Engineer: A glutamine on one of the target's helices sits amid side chains from a nanobody. The target is a homing endonuclease LAGLIDADG domain-containing protein, or possibly one domain of it.

Target: MRVSVSRIKIVIFCNEKLGLKTGNKVKQQVDIPNWIKGNLEFEKACMRGLMDTDGCVFHECHNIKGKKYCYPRLSFVTASIPLRNSVVGILQKLHLNPKIRGTNQRYVQIEEKEKIKEYFKLIGSSNPKHLNKLNF

Starting nanobody: QVQLVESGGGLVQAGGTLKLSCAASGSISSFYWVAWYRQAPGKQRELVASIYDNGNTDYADSVKGRFTISKDNAENTLYLRMNSLKPEDTAVYYCKALELSYDTYYNYWGQGTQVTVSS

Co-folded model of the target and the binder:
Amino acid sequence: MRVSVSRIKIVIFCNEKLGLKTGNKVKQQVDIPNWIKGNLEFEKACMRGLMDTDGCVFHECHNIKGKKYCYPRLSFVTASIPLRNSVVGILQKLHLNPKIRGTNQRYVQIEEKEKIKEYFKLIGSSNPKHLNKLNF
Amino acid sequence: QVQLVESGGGLVQAGGTLKLSCAASGSISSFYWVAWYRQAPGKQRELVASIYDNGNTDYADSVKGRFTISKDNAENTLYLRMNSLKPEDTAVYYCKALELSYDTYYNYWGQGTQVTVSS
């Protein structure tokens, strides 16, 4: 049976209930509900909600022999290992080549410019800060 | 290190049935999800069907009601039963598995099996 759920409601739910800004819930090891898992359209909406709140798009720059090299990064952070794993699962299913980063392994990053563009094509964003950085 | 080997592809007439198998060299019970993808000539590889460790399945709209994904943990094998095949189902079919650990993840791909559906 197909559950008819608005994408906007899934985006809002994942933004409000699963985002890192929910105080003590960060320590509760939250995860996306089972009814989202394995439904690609629900997973995309959930990923969008999570990134809109707890994601960052930035450039990581290095100086090598006096020449500056800057690379775009799309990054999501969570203290919840189950949630991190769910995000990895969604991004891997979409061929976005996520990397687990950080000394505490709480970051999931897309580190290839073309994969970041594909992320925004597939998932989208309602965060103006992320949209302003799409012009690599 | 897990190896995935697909089999069961071939030439079939439109309306026909095929069952693809993906045999794993190790246990599949620990995979977070397993999936079938396909790639037609000149097109990007697309997700066809997936099954998660919790049993949830999903299908691309183009195959819903015609294809069934399943797995057999005792035989370490993933299946795709394809009914009512159409010429647009012609592609190389790949299985993929995602295994998660604390500090990393592993993905495994098979080499693919050709499915050709003649009109």

What surrounds that glutamine?

Analyst: It is target Gln92, met by binder Trp33, Lys96, Leu98 and Tyr105. Numbering runs sequentially along each chain, not by an antibody scheme. All structures and binding outcomes here are computer predictions, not measurements.

Engineer: Taking the start as the parent sequence, do Y32G and L100K in the nanobody do anything to binding?

Analyst: Yes, they are predicted to weaken it greatly. In the parent, binder Tyr32 hydrogen-bonds to target Ser86 and lies against Gly89, while binder Leu100 rests on target Asn85. Glycine removes the ring and lysine adds charge. Either could be responsible, and the mutant has no reliable pose to inspect.

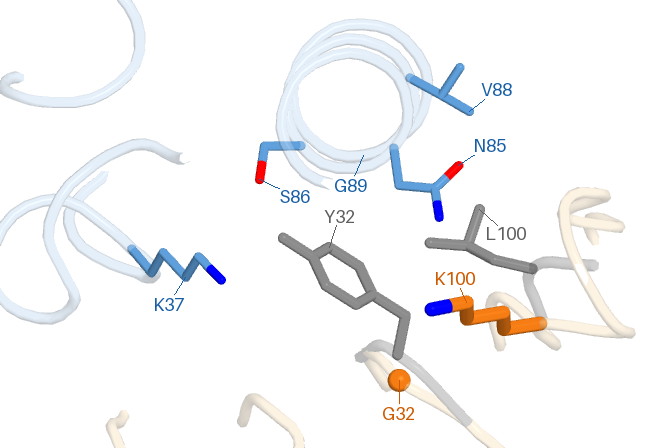
Y32G and L100K on the parent's pose near target Asn85, Ser86 and Gly89, with old side chains gray, new ones orange and target residues blue. Each close-up shows one of several predicted models, with close polar atoms joined by dashes; the discussion ignores those that don't recur across predictions.

Engineer: Choose one label for S101D with Y105L: beneficial, detrimental or neutral.

Analyst: Detrimental, and heavily so in the prediction. Binder Ser101 bonds to target Arg84 through its backbone. Binder Tyr105 covers target Val88, Gln92, Pro98 and Ile100, and hydrogen-bonds to Gln92 and the Pro98 backbone. Leucine's side chain cannot make such bonds, which may explain why no convincing complex emerges, though the aspartate could contribute.

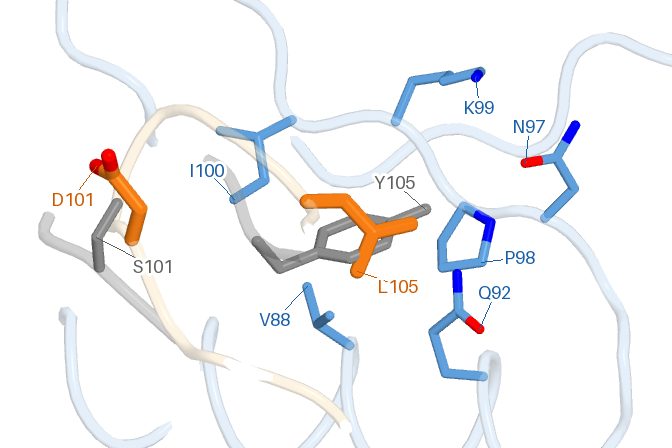
Y105L and S101D on the parent's pose, with target Val88, Gln92 and Pro98.

Engineer: Would D53N with L100I be expected to raise or lower binding?

Analyst: Raise it, most likely. Binder position 53 has no lasting target contact either way. Binder Ile100 keeps leucine's contact with target Asn85 and adds Val88, a suitable nonpolar partner. That might help, but neither substitution is isolated. This mutant becomes the parent sequence.

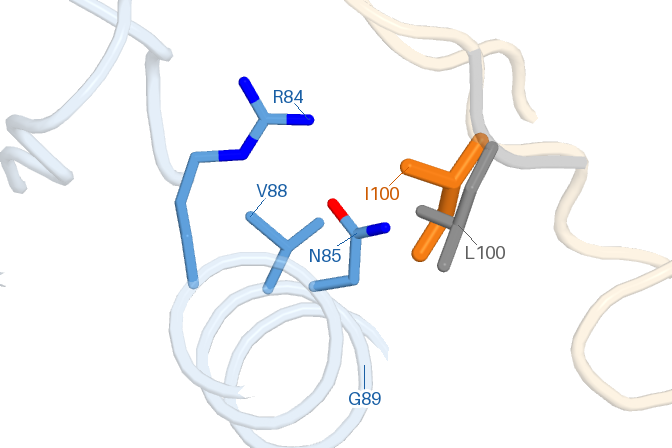
L100I beside target Asn85 and Val88.

Engineer: Suppose N56Y and I100L are present. Is this a poorer binder?

Analyst: Yes, a much poorer one is predicted, with no dependable pose. In the parent, binder Asn56 hydrogen-bonds to the backbone of target Asn34 and Lys37, where a bulky tyrosine may not fit. Leu100 is already accommodated in the starting design, so I suspect N56Y more.

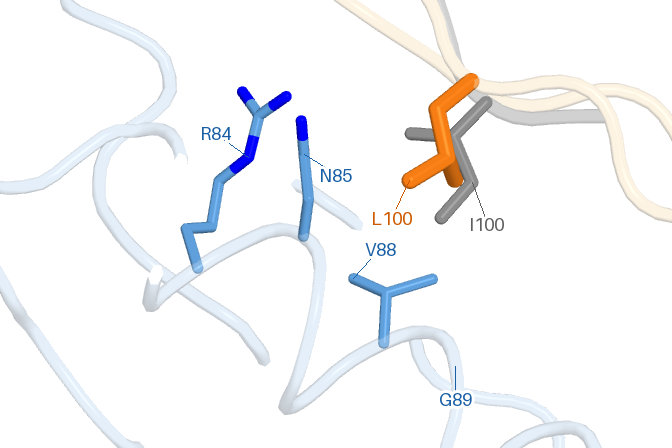
I100L near target Asn85 and Val88.

Engineer: How do S101T and N107T affect recognition of the target?

Analyst: Predicted recognition improves. Binder Thr101 keeps serine's backbone bond to target Arg84. At binder position 107, asparagine's hydrogen bond to target Gln92 gives way to packing by threonine. These contacts don't clearly explain the gain, although branched threonines might steady the loop. Both substitutions join the parent sequence.

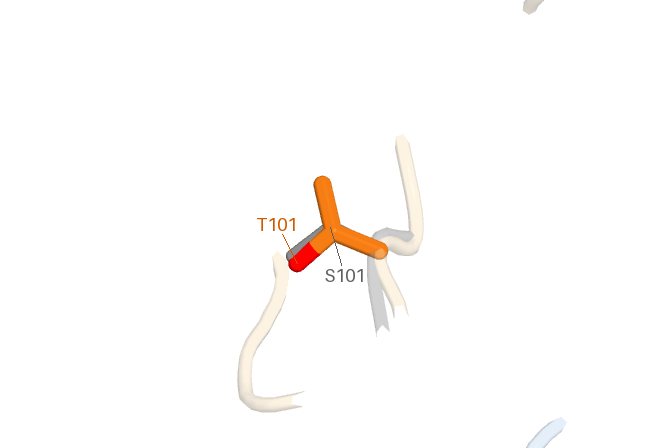
S101T, with no target residue close enough to be drawn.

Engineer: Will Y32D with K96G let the binder engage more strongly?

Analyst: No, far less strongly, the prediction says, and it finds no trustworthy pose. The binder loses the Tyr32 ring over target Gly89, along with Lys96, which hydrogen-bonds to the side chain and backbone of target Gln92. Either loss could undo the grip on this helix.

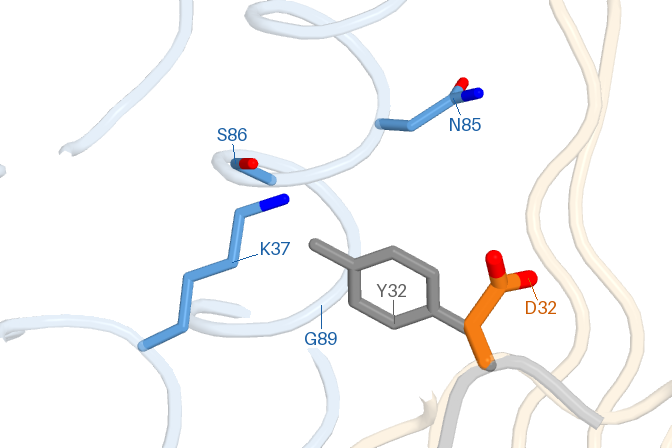
Y32D on the parent's pose near target Ser86 and Gly89.

Engineer: Do D103S and T107V change binding at all?

Analyst: Not really, they are predicted to be neutral. Binder Asp103 rests against target Gln105, whereas serine only grazes that residue and target Ile100. Binder Val107 sits on target Gln92 as the similarly shaped threonine does, suggesting the hydroxyl is dispensable. The parent sequence stays.

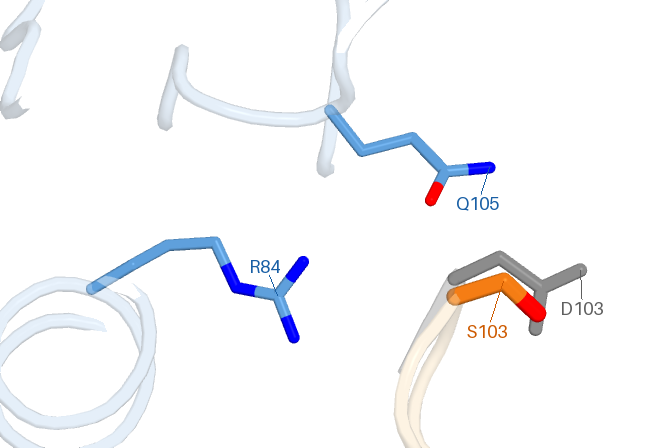
D103S with target Arg84 and Gln105.

Engineer: Which label fits I100L with Y102S?

Analyst: Neutral, as modelled. Binder Leu100 here touches target Asn85 and Val88, so reaching Val88 doesn't require isoleucine. Binder Ser102 gives up tyrosine's contact with target Ile81 but keeps the backbone bond to Arg84, and binder Thr101 gains a backbone bond to Asn85. The ring seems optional, and the parent is kept.

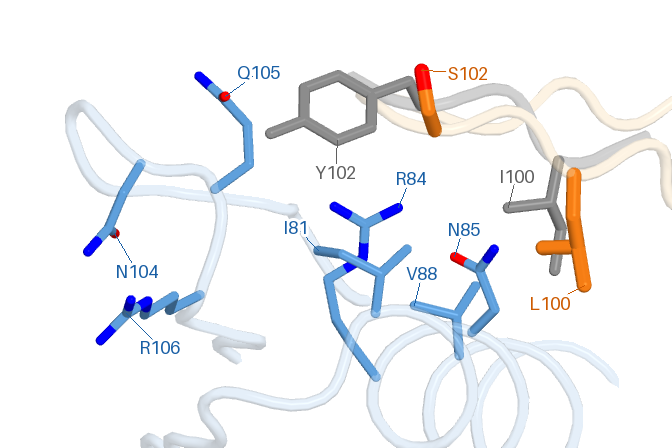
I100L and Y102S among target Ile81, Arg84, Asn85 and Val88.

Engineer: Should S50I with Y105M raise or lower binding?

Analyst: Lower it sharply, most likely. Binder Ser50 only brushes target Gly38 and Lys93, while isoleucine presses on Lys93, and binder Tyr52 loses its packing against target Lys37 and Lys93. Binder Met105 still covers target Val88, Pro98 and Ile100 and adds Lys99, but loses Gln92 and tyrosine's hydrogen bonds. Crowding near Tyr52, the lost polar anchoring, or both could be the cause.

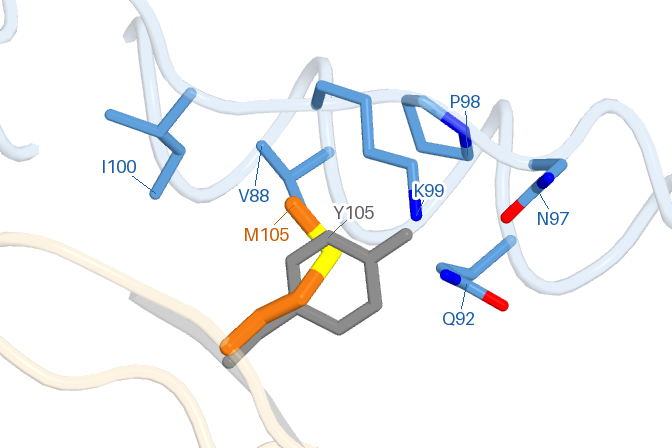
Y105M with target Val88, Gln92, Pro98, Lys99 and Ile100.

Engineer: With Y52F and L98G, does the nanobody become a poorer binder?

Analyst: Yes, far poorer by prediction, with no credible placement. Binder Tyr52 lies against target Lys37, Gly38 and Lys93 and hydrogen-bonds to Glu43 and Lys93. Phenylalanine lacks the hydroxyl for those bonds. Glycine also strips binder Leu98 from target Gln92 and may loosen the loop, so the blame can't be assigned.

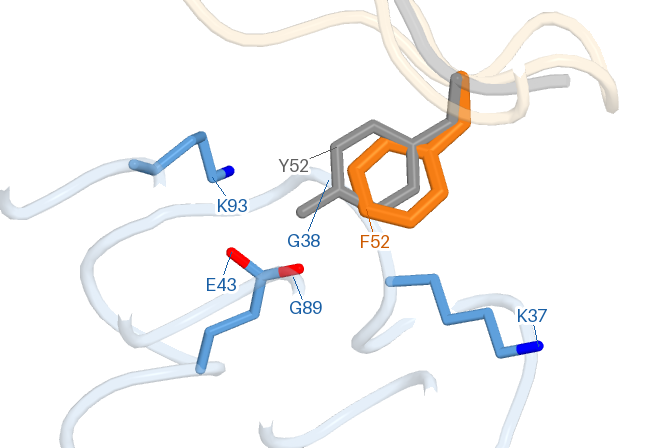
Y52F on the parent's pose near target Lys37, Gly38, Glu43 and Lys93.

Engineer: What happens to recognition with I100M and Y102R?

Analyst: It looks essentially the same in the prediction. Binder Met100 takes over isoleucine's packing on target Asn85 and Val88. Binder Arg102 drops the contact with target Ile81 but retains the backbone bond to Arg84, which needs no particular side chain. Neither substitution is carried forward.

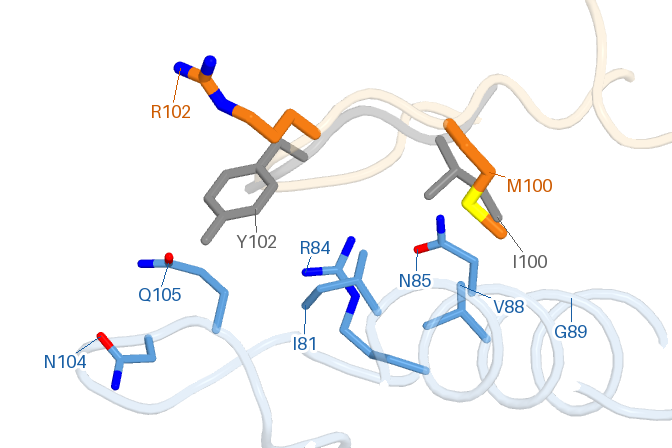
I100M and Y102R near target Ile81, Arg84, Asn85 and Val88.

Engineer: Will Y32R with Y102Q give stronger engagement?

Analyst: No, much weaker engagement is expected, and the pose is unresolved. Binder position 102 has accepted serine and arginine, so suspicion falls on losing Tyr32. A flat ring can lie close against target Gly89 while bonding to Ser86, which flexible arginine may not reproduce.

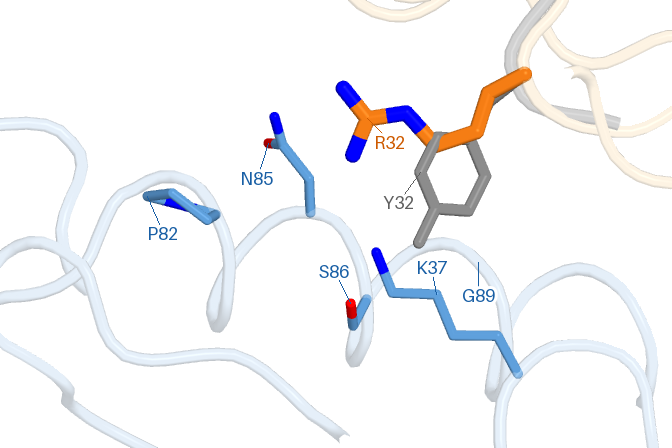
Y32R on the parent's pose near target Lys37, Ser86 and Gly89.

Engineer: Do L98R and D103P have any effect on binding?

Analyst: Yes, they are predicted to weaken it severely, leaving no clear pose. Arginine puts a long, charged chain where binder Leu98 meets target Gln92. Proline replaces binder Asp103 beside target Gln105, and although serine is tolerated there, proline could distort the backbone. Either might disrupt CDR3.

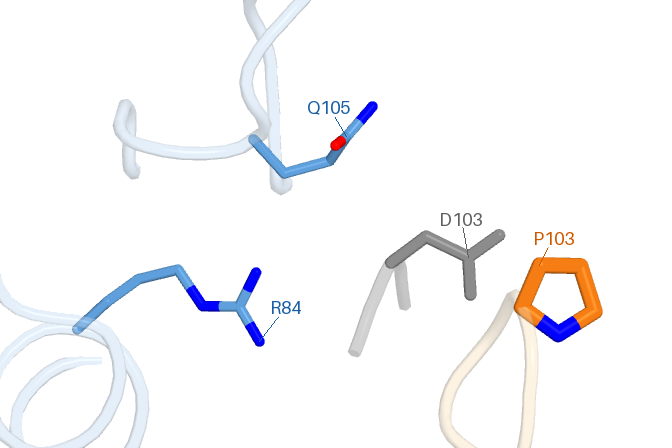
D103P on the parent's pose with target Arg84 and Gln105.

Engineer: Is Y32E with Y52L beneficial, detrimental or neutral?

Analyst: Predicted to be strongly detrimental. The binder gives up the tyrosine at target Ser86 and Gly89 and the one at Glu43 and Lys93. Neither replacement offers a ring or hydroxyl, a plausible reason why no believable complex appears, but their effects can't be separated.

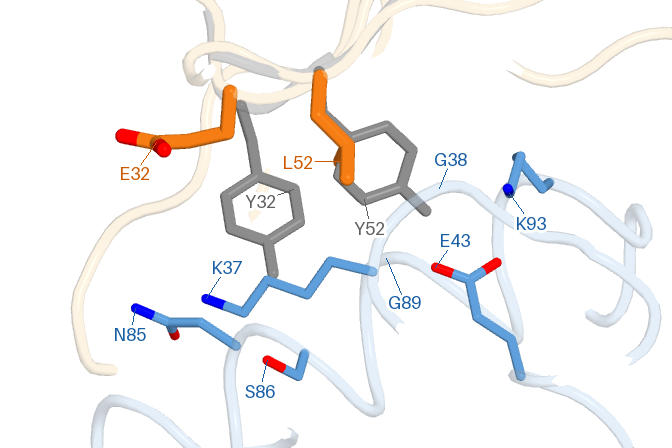
Y52L and Y32E on the parent's pose near target Glu43, Ser86, Gly89 and Lys93.

Engineer: Would Y102Q with D103E raise or lower binding?

Analyst: Neither; predicted binding is about unchanged. Binder Gln102 loses target Ile81 but keeps the backbone bond to Arg84. Binder Glu103 only skims target Ile100 and Gln105, loosening aspartate's contact with Gln105. The parent stays, and this tolerance of Y102Q further implicates Y32R in their earlier pairing.

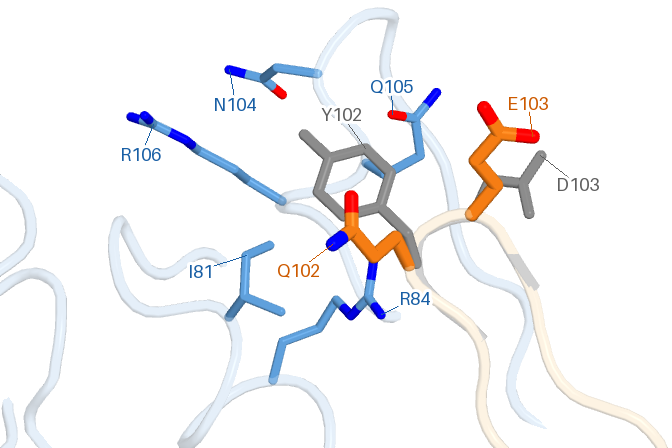
Y102Q and D103E near target Ile81, Arg84 and Gln105.

Engineer: Which design is best overall?

Analyst: The one carrying D53N, L100I, S101T and N107T. Its predicted binding is far better than the start's, with a confidently modelled interface.

Final nanobody: QVQLVESGGGLVQAGGTLKLSCAASGSISSFYWVAWYRQAPGKQRELVASIYNNGNTDYADSVKGRFTISKDNAENTLYLRMNSLKPEDTAVYYCKALEITYDTYYTYWGQGTQVTVSS

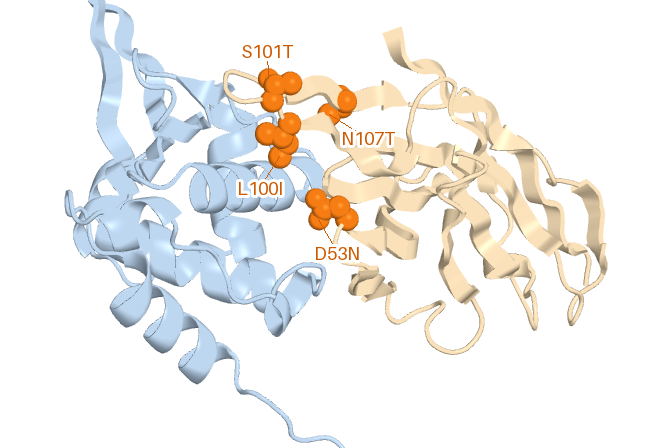
The final complex, with target pale blue, binder pale orange and side chains differing from the start as orange spheres.

Engineer: So what does this target want from a binder?

Analyst: The predictions favor keeping binder tyrosines that both pack and hydrogen-bond: Tyr32 at target Ser86 and Gly89, Tyr52 at Glu43 and Lys93, and Tyr105 at Gln92 and Pro98. They also favor binder Lys96 and Leu98 against target Gln92, and compact, polar Asn56 against the target backbone. All these preferences are inferred from paired substitutions. Binder Trp33, Tyr37, Asp58 and Trp109 also make contact but are never varied.

Binder position 100 suits a nonpolar chain, whether isoleucine, leucine or methionine. The best design has threonine at 101 and 107, with valine also accepted at 107. Positions 102 and 103 are forgiving, with the backbone at 102 holding target Arg84 across the side chains accepted there. Avoid replacing the anchoring tyrosines, and be wary of bulk at binder positions 50 or 56, glycine at 96 or 98, new charge at 98, 100 or 101, and proline at 103.